# Reading the interface between a minibinder and a YCII-related protein

The starting design is a helical minibinder of 91 residues that rests its second and third helices against a YCII-related domain-containing protein from Actinomycetes.

Target sequence: MTARFAYFYLMGADTARIRSSARAHAEHWRTLALADYLGGPFGDRSGGLITFRADDVRDAERMVASDPFFLEGLLDSWTLKEWAVDGAPG

Starting design: SKLEEKNKKEAKKTIKVAEEQVPVYKKKLEELKGNKEALEELRREVRRATESQVKKIALDLESLEELRKYLNPINKIDDKILKMIEEYLAQ

Predicted complex (target, then binder):
Amino acid sequence: MTARFAYFYLMGADTARIRSSARAHAEHWRTLALADYLGGPFGDRSGGLITFRADDVRDAERMVASDPFFLEGLLDSWTLKEWAVDGAPG
Amino acid sequence: SKLEEKNKKEAKKTIKVAEEQVPVYKKKLEELKGNKEALEELRREVRRATESQVKKIALDLESLEELRKYLNPINKIDDKILKMIEEYLAQ
């Protein structure tokens, strides 16, 4: 009954604020303990990709809305999409 | 919905209150000039107030884009205040 979501984000220009909030951002996602969680920053640290299961898009949106990166306005861009994994049974 | 419109009204009120605090902080910064410990405490106070302000904005808006619309003004106001504090700390 849950769906998969993909959350893609790019960091803004405030490097000092981003650095000081990075631990809280990681802790936010760690403590949610989401099913099928796989996430982390891009190798060049320009942003990150986080994938997970949630009950519906509103629940997924609430998880993103509570992320310190989102709340503090530190993102240049962000996208949240329900993700139909290729080859997965229906 | 009526709940969504209530949430938008409360978010706008929160923004207005934040705007009204800018001159209050400006006056407080002048009073604390040269007092590094007090300025550092003021910085912590502003960050805690930001956390409180965003919690007042309901997450039950139509979308993340709509929520961002109301959070952006709050983030900008608080950034302005924090920058002023950093300038006084650099003196």

On the binder's third helix, L64 nestles among target E61, V64, A65, F70, W78 and L80. Binder L67, R68 and L71 also meet target F70, and binder N75 hydrogen-bonds to the backbone of the target's own L71. All structures and binding outcomes here are computed, and none has been measured.

## 1. V54K

What does V54K, in the binder's second helix, do?

Prediction: The variant is a better predicted binder and becomes the running best. Valine packs against target L71, whereas lysine only grazes target L71 and E72, and binder R68 loses its hold on target F70. A positive charge near the acidic E72 may outweigh these losses.

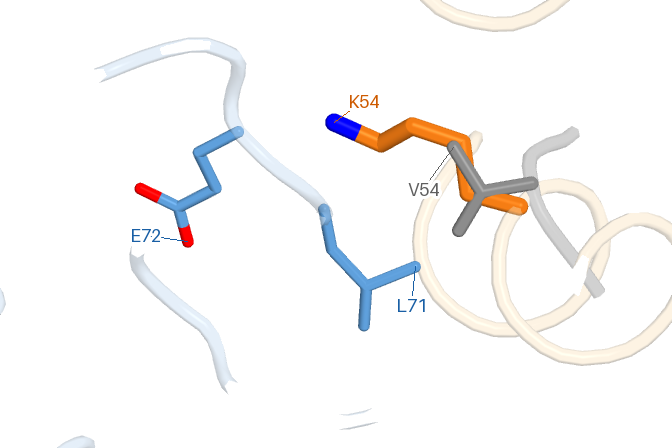
V54K, with the old side chain gray, the new one orange, and target L71 and E72 blue. These views use one predicted model apiece and draw its polar contacts as dashes; some don't hold up in repeat predictions, and the text doesn't count them.

## 2. K54L

How does K54L fare at the same position?

Prediction: Predicted affinity is lower, so lysine stays. Leucine lies against target L71 and E72, but binder K55, A58 and L61 lose contacts with target L71, A65 and R58, respectively. Charge seems more useful here than closer packing.

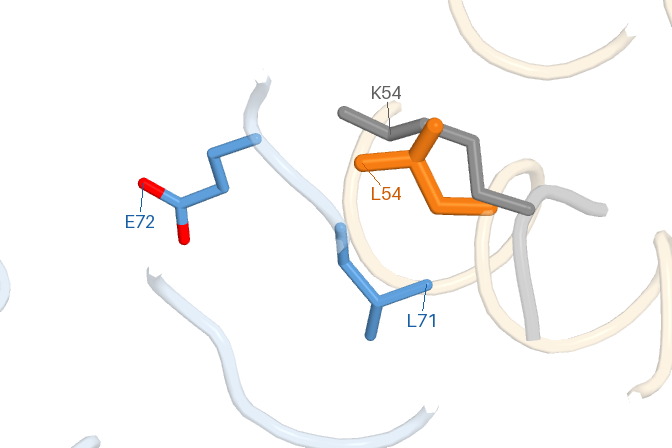
K54L beside target L71 and E72.

## 3. E65D

What follows from shortening a third-helix side chain with E65D?

Prediction: The variant ranks about the same and is not kept. Aspartate scarcely reaches target W78, which glutamate rests against, and binder L61 loses its backbone hydrogen bond to target R58. Neither contact appears decisive.

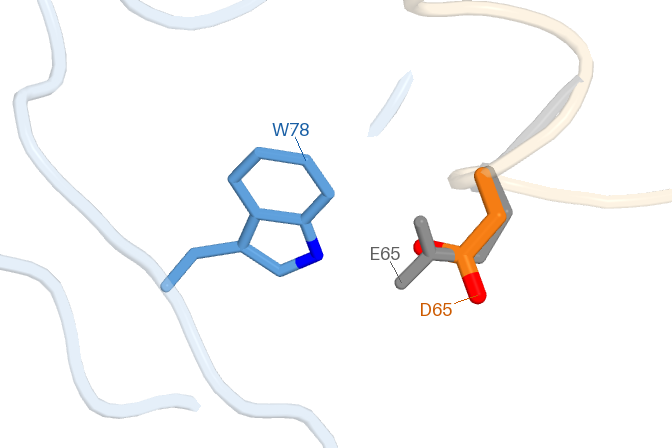
E65D beside target W78.

## 4. L64D and N75S

What happens when the third helix takes L64D and N75S?

Prediction: The variant ranks far worse and is dropped, with no reliable placement on the target. Aspartate would put a charge in leucine's largely nonpolar pocket, and serine may not reach the backbone of target L71. Either change could be responsible.

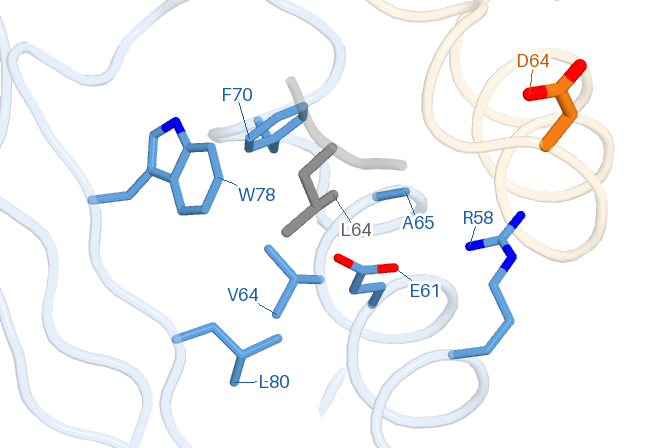
L64D laid onto the earlier design's pose, among target R58, E61, V64, A65, F70, W78 and L80.

## 5. L3Q, K6L, R68Q and D79S

How do L3Q, K6L, R68Q and D79S perform together?

Prediction: The variant is predicted to bind more tightly, and all four changes carry forward. Binder positions 3 and 6, in the first helix, make no lasting target contact. In the third helix, Q68 keeps arginine's packing against target W78, adds a hydrogen bond to it and reaches target F70. Binder S79 gives up a salt bridge to target R17 but removes a negative charge near target D14. The backbone bond to target R58 passes from binder L61 to E62. Glutamine's fit is a plausible contributor, though no change is tested alone.

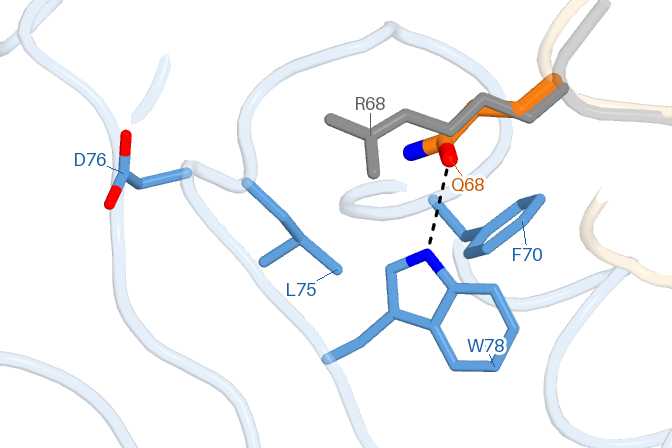
R68Q with target F70, L75, D76 and W78.

## 6. E65L and L71F

What comes of pairing E65L with L71F in the binder?

Prediction: This is a far poorer predicted binder, and the running best stands. Beforehand, binder E65 touches target W78 and binder L71 sits against target F70 and L71. The variant has no dependable bound arrangement, so contacts cannot apportion the blame.

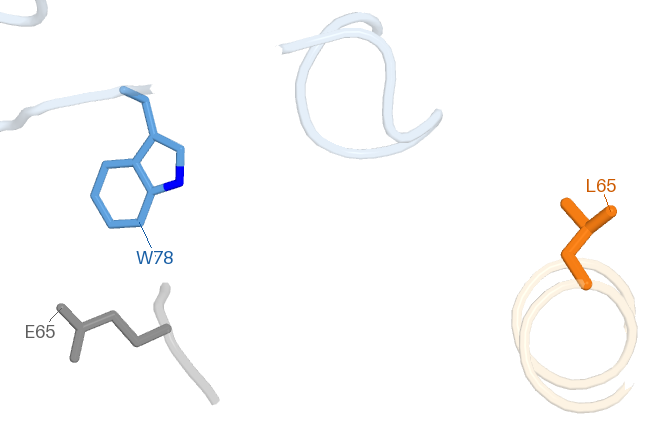
E65L laid onto the earlier design's pose, beside target W78.

## 7. L64A

What does trimming the binder's leucine with L64A do?

Prediction: Predicted affinity is much lower, so leucine stays. The binder no longer settles convincingly on the target. Alanine's methyl group probably leaves the pocket around target V64, F70 and W78 underfilled.

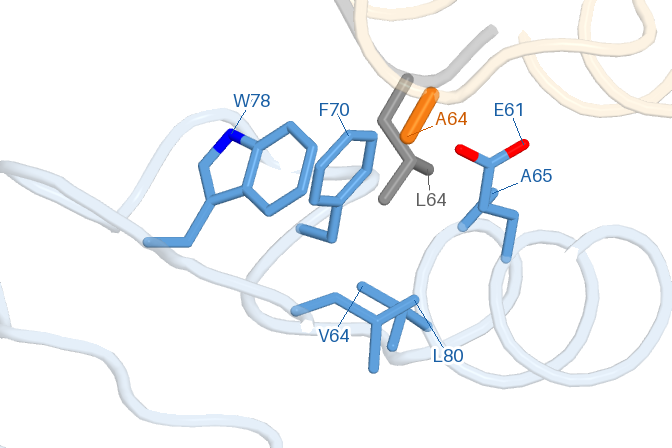
L64A among target E61, V64, A65, F70, W78 and L80.

## 8. A58M and N75K

How does the binder respond to A58M with N75K?

Prediction: It is predicted to bind far more weakly, and neither change is kept. Its position becomes uncertain. Methionine may crowd target A65, where the second helix's small alanine sits, or lysine may forfeit asparagine's bond to the target backbone.

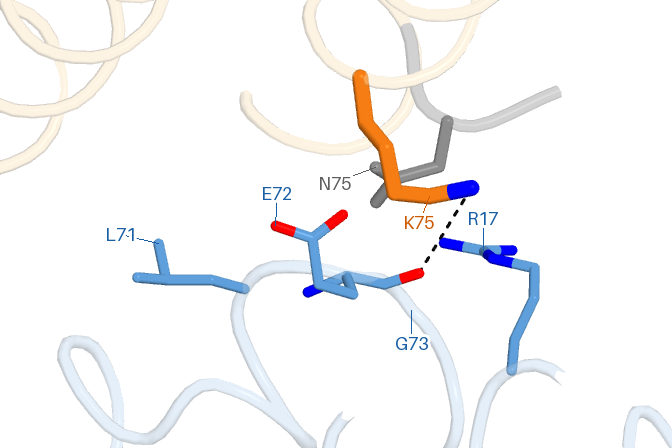
N75K near target R17, L71, E72 and G73.

## 9. L71Y

What is the effect of L71Y in the binder's third helix?

Prediction: The variant ranks far worse and is set aside. Leucine fits against target F70 and L71, while tyrosine yields no trustworthy pose. A bulky ring with a hydroxyl may be too much for this nonpolar patch.

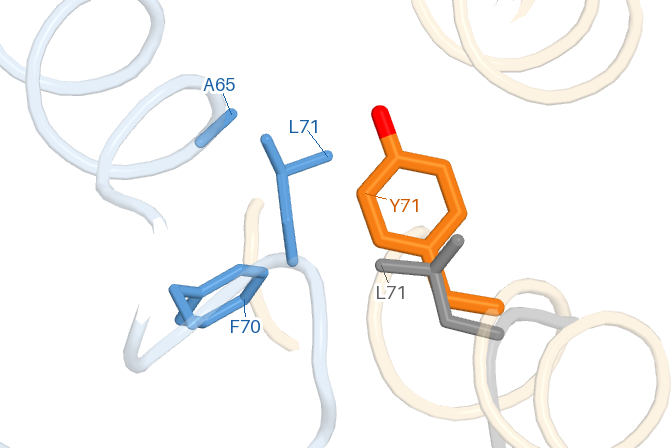
Binder L71Y against target A65, F70 and L71.

## 10. L64F

How does the aromatic change L64F compare?

Prediction: Phenylalanine makes a much poorer predicted binder, and leucine remains. No clear docking replaces leucine's packing around target F70 and W78. Both side chains are hydrophobic, which suggests that the pocket also selects for size and shape.

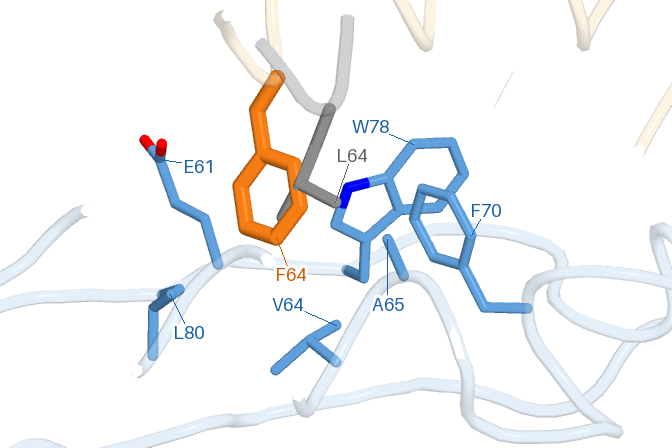
L64F among target E61, V64, A65, F70, W78 and L80.

## 11. L64I, E65Q, L71F and N75D

What do L64I, E65Q, L71F and N75D do along the third helix?

Prediction: Predicted affinity is far lower, and all four are discarded. The original residues span the target from W78 to E72, and the variant finds no assured position there. Isoleucine's branching might fit poorly, but its effect cannot be separated from the others.

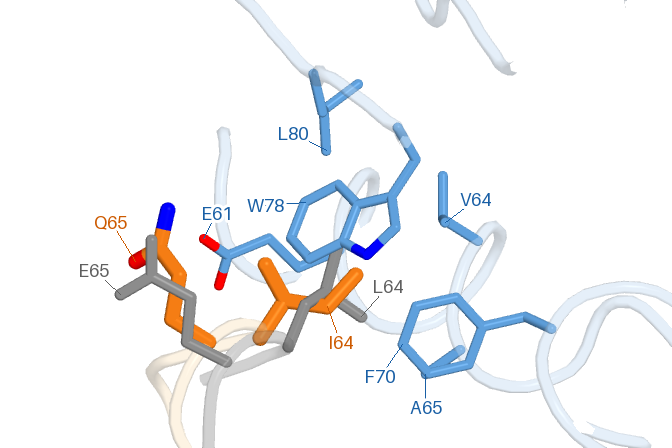
L64I and E65Q with target E61, V64, A65, F70, W78 and L80.

## 12. N75D

What about N75D alone?

Prediction: The variant is predicted to bind much more weakly, so asparagine stays. The complex is no longer modelled reliably. Aspartate lacks the amide that can donate a hydrogen bond to the backbone of target L71, and its charge may repel target E72.

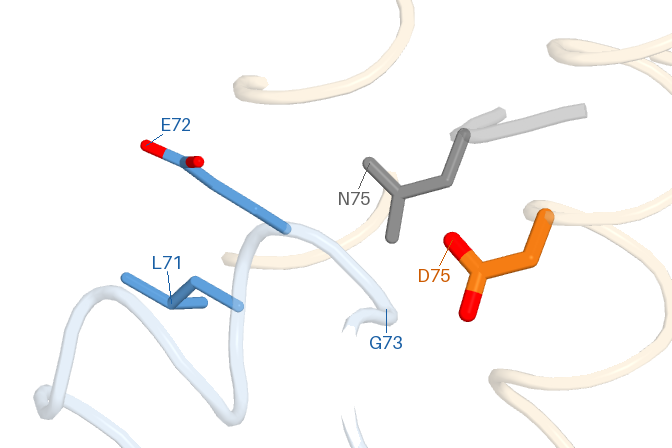
N75D beside target L71, E72 and G73.

## 13. R43Y and L67T

How do R43Y in the second helix and L67T in the third fare?

Prediction: The pair ranks better and joins the running best. Binder Y43 brushes target R17, where arginine made no steady contact. Binder T67 keeps leucine's contact with target F70 but leaves target A65. Meanwhile, binder R47 gains hydrogen bonds to target S20 and S21 and takes over a salt bridge to target E72 from binder K54. That polar network may explain the gain, though neither change can claim it alone.

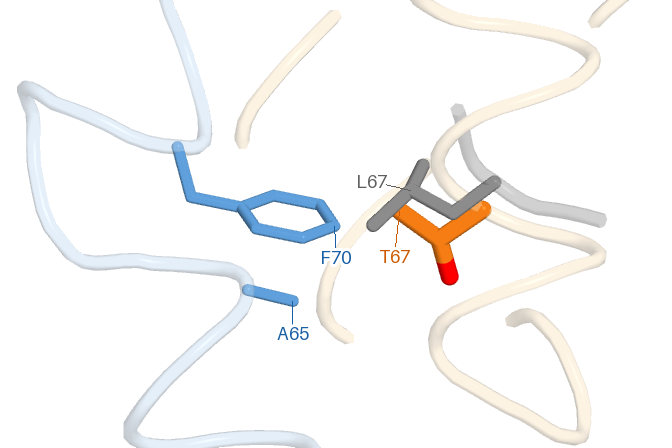
L67T beside target A65 and F70.

## 14. K54H

Where does K54H leave the design?

Prediction: It is a far poorer predicted binder, and lysine is retained. Histidine packs against target L71 and bonds to its backbone, a closer engagement than lysine's, while binder L59 loses a backbone hydrogen bond to target R62. These contacts hardly explain so large a drop, but histidine is mostly neutral, which again suggests a preference for positive charge.

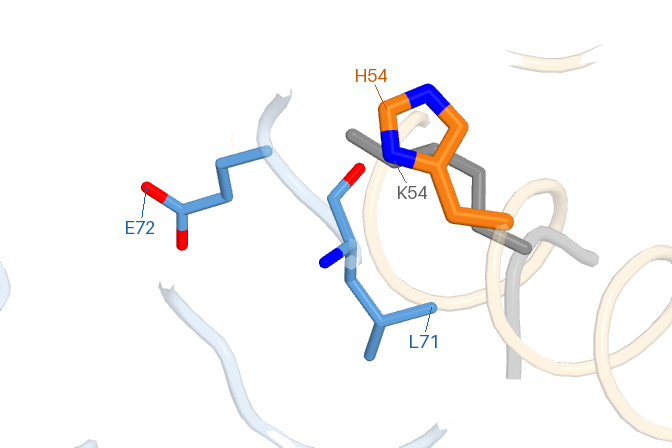
K54H beside target L71 and E72.

## 15. L61M

What does L61M do in the loop between the second and third helices?

Prediction: Predicted affinity is higher, making this the running best. Methionine keeps leucine's backbone hydrogen bond to target R58, and farther away binder N75 gains contact with target G73. The local contacts offer no clear reason for the improvement.

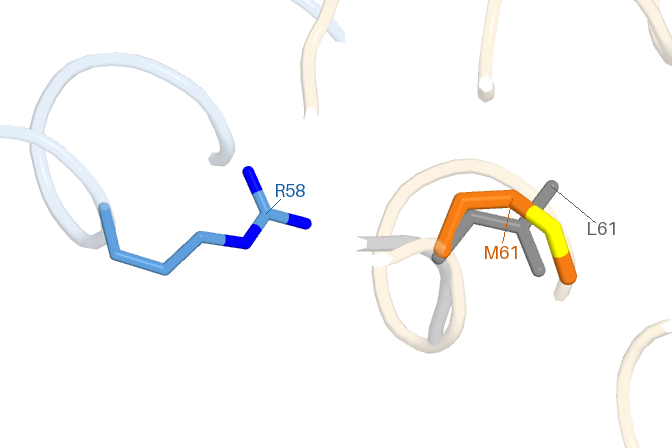
L61M beside target R58.

## 16. R47H, E62D, L64Y and L82R

What results from combining R47H, E62D, L64Y and L82R?

Prediction: The combination ranks far worse and is not adopted. Binder H47 touches target E72 but lacks arginine's salt bridge and its bonds to target S20 and S21. Binder D62 preserves the backbone bond to target R58. Binder Y64 occupies the pocket without reaching target A65, and binder R82 brings like charge to target R17. Target W78 also loses packing from binder E65 and the bond from Q68. Binder K54 regains its salt bridge to target E72, apparently too little to compensate.

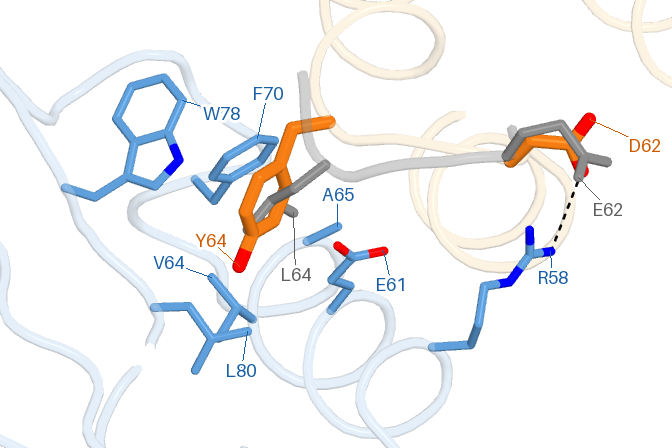
L64Y and E62D with target R58, E61, V64, A65, F70, W78 and L80.

## 17. L64V

How does the shorter, branched side chain of L64V do?

Prediction: The variant is predicted to bind far more weakly, so leucine is kept. Valine still meets target E61 and W78 but misses V64, A65, F70 and L80. Binder T67 gains contact with target A65, while binder E65 and N75 lose target W78 and G73, respectively. Valine seems too short to fill the pocket.

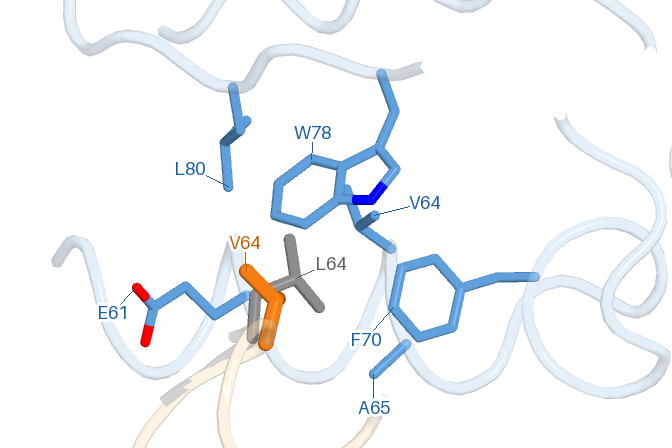
L64V among target E61, V64, A65, F70, W78 and L80.

## 18. N75D and L82F

What happens when N75D comes with L82F?

Prediction: Predicted affinity is lower, and the running best is unchanged. Binder D75 still rests on target E72 and G73, but its hydrogen bond moves from the backbone of target L71 to that of G73. Binder F82 meets target R17 as leucine does, while binder S79 loses its bond to R17. The drop is milder than with N75D alone, but the surrounding design differs too, so phenylalanine cannot be credited.

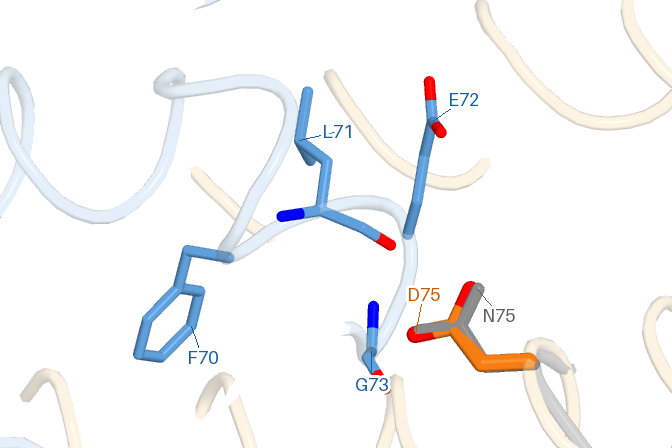
N75D with target F70, L71, E72 and G73.

## What does this target want from a binder?

The overall best is variant 15, a far better predicted binder than the start, with a confidently modelled interface. It carries L3Q, K6L, R43Y, V54K, L61M, L67T, R68Q and D79S.

Final design: SKQEELNKKEAKKTIKVAEEQVPVYKKKLEELKGNKEALEELYREVRRATESQKKKIALDMESLEETQKYLNPINKIDSKILKMIEEYLAQ

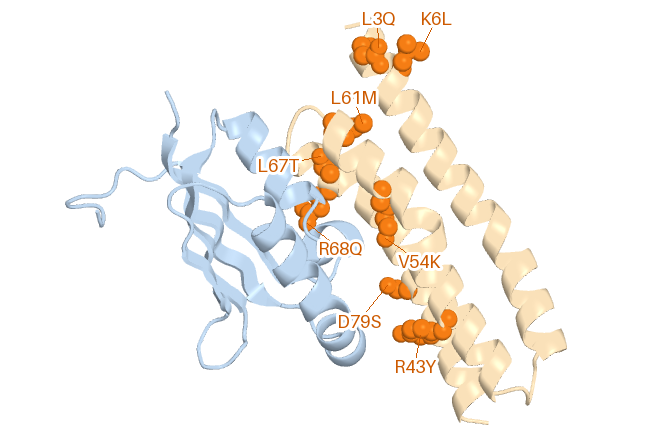
The final complex, with the target pale blue, the binder pale orange and side chains that differ from the start as orange spheres.

The predictions favor a closely fitted nonpolar center: leucine at binder position 64, in the pocket around target V64, A65, F70 and W78, and leucine at binder position 71, against target F70 and L71. Neutral amides suit the flanks, with binder N75 bonding to the target backbone and, on less direct evidence, Q68 bonding to target W78.

At the edges, they favor binder K54 near target E72, methionine at loop position 61, and probably binder R47 linking target S20, S21 and E72. They argue against smaller or aromatic residues at binder position 64, tyrosine at 71, aspartate at 75, and valine, leucine or histidine at 54. Aspartate at 64 and phenylalanine at 71 also look risky, though both appear only alongside other changes.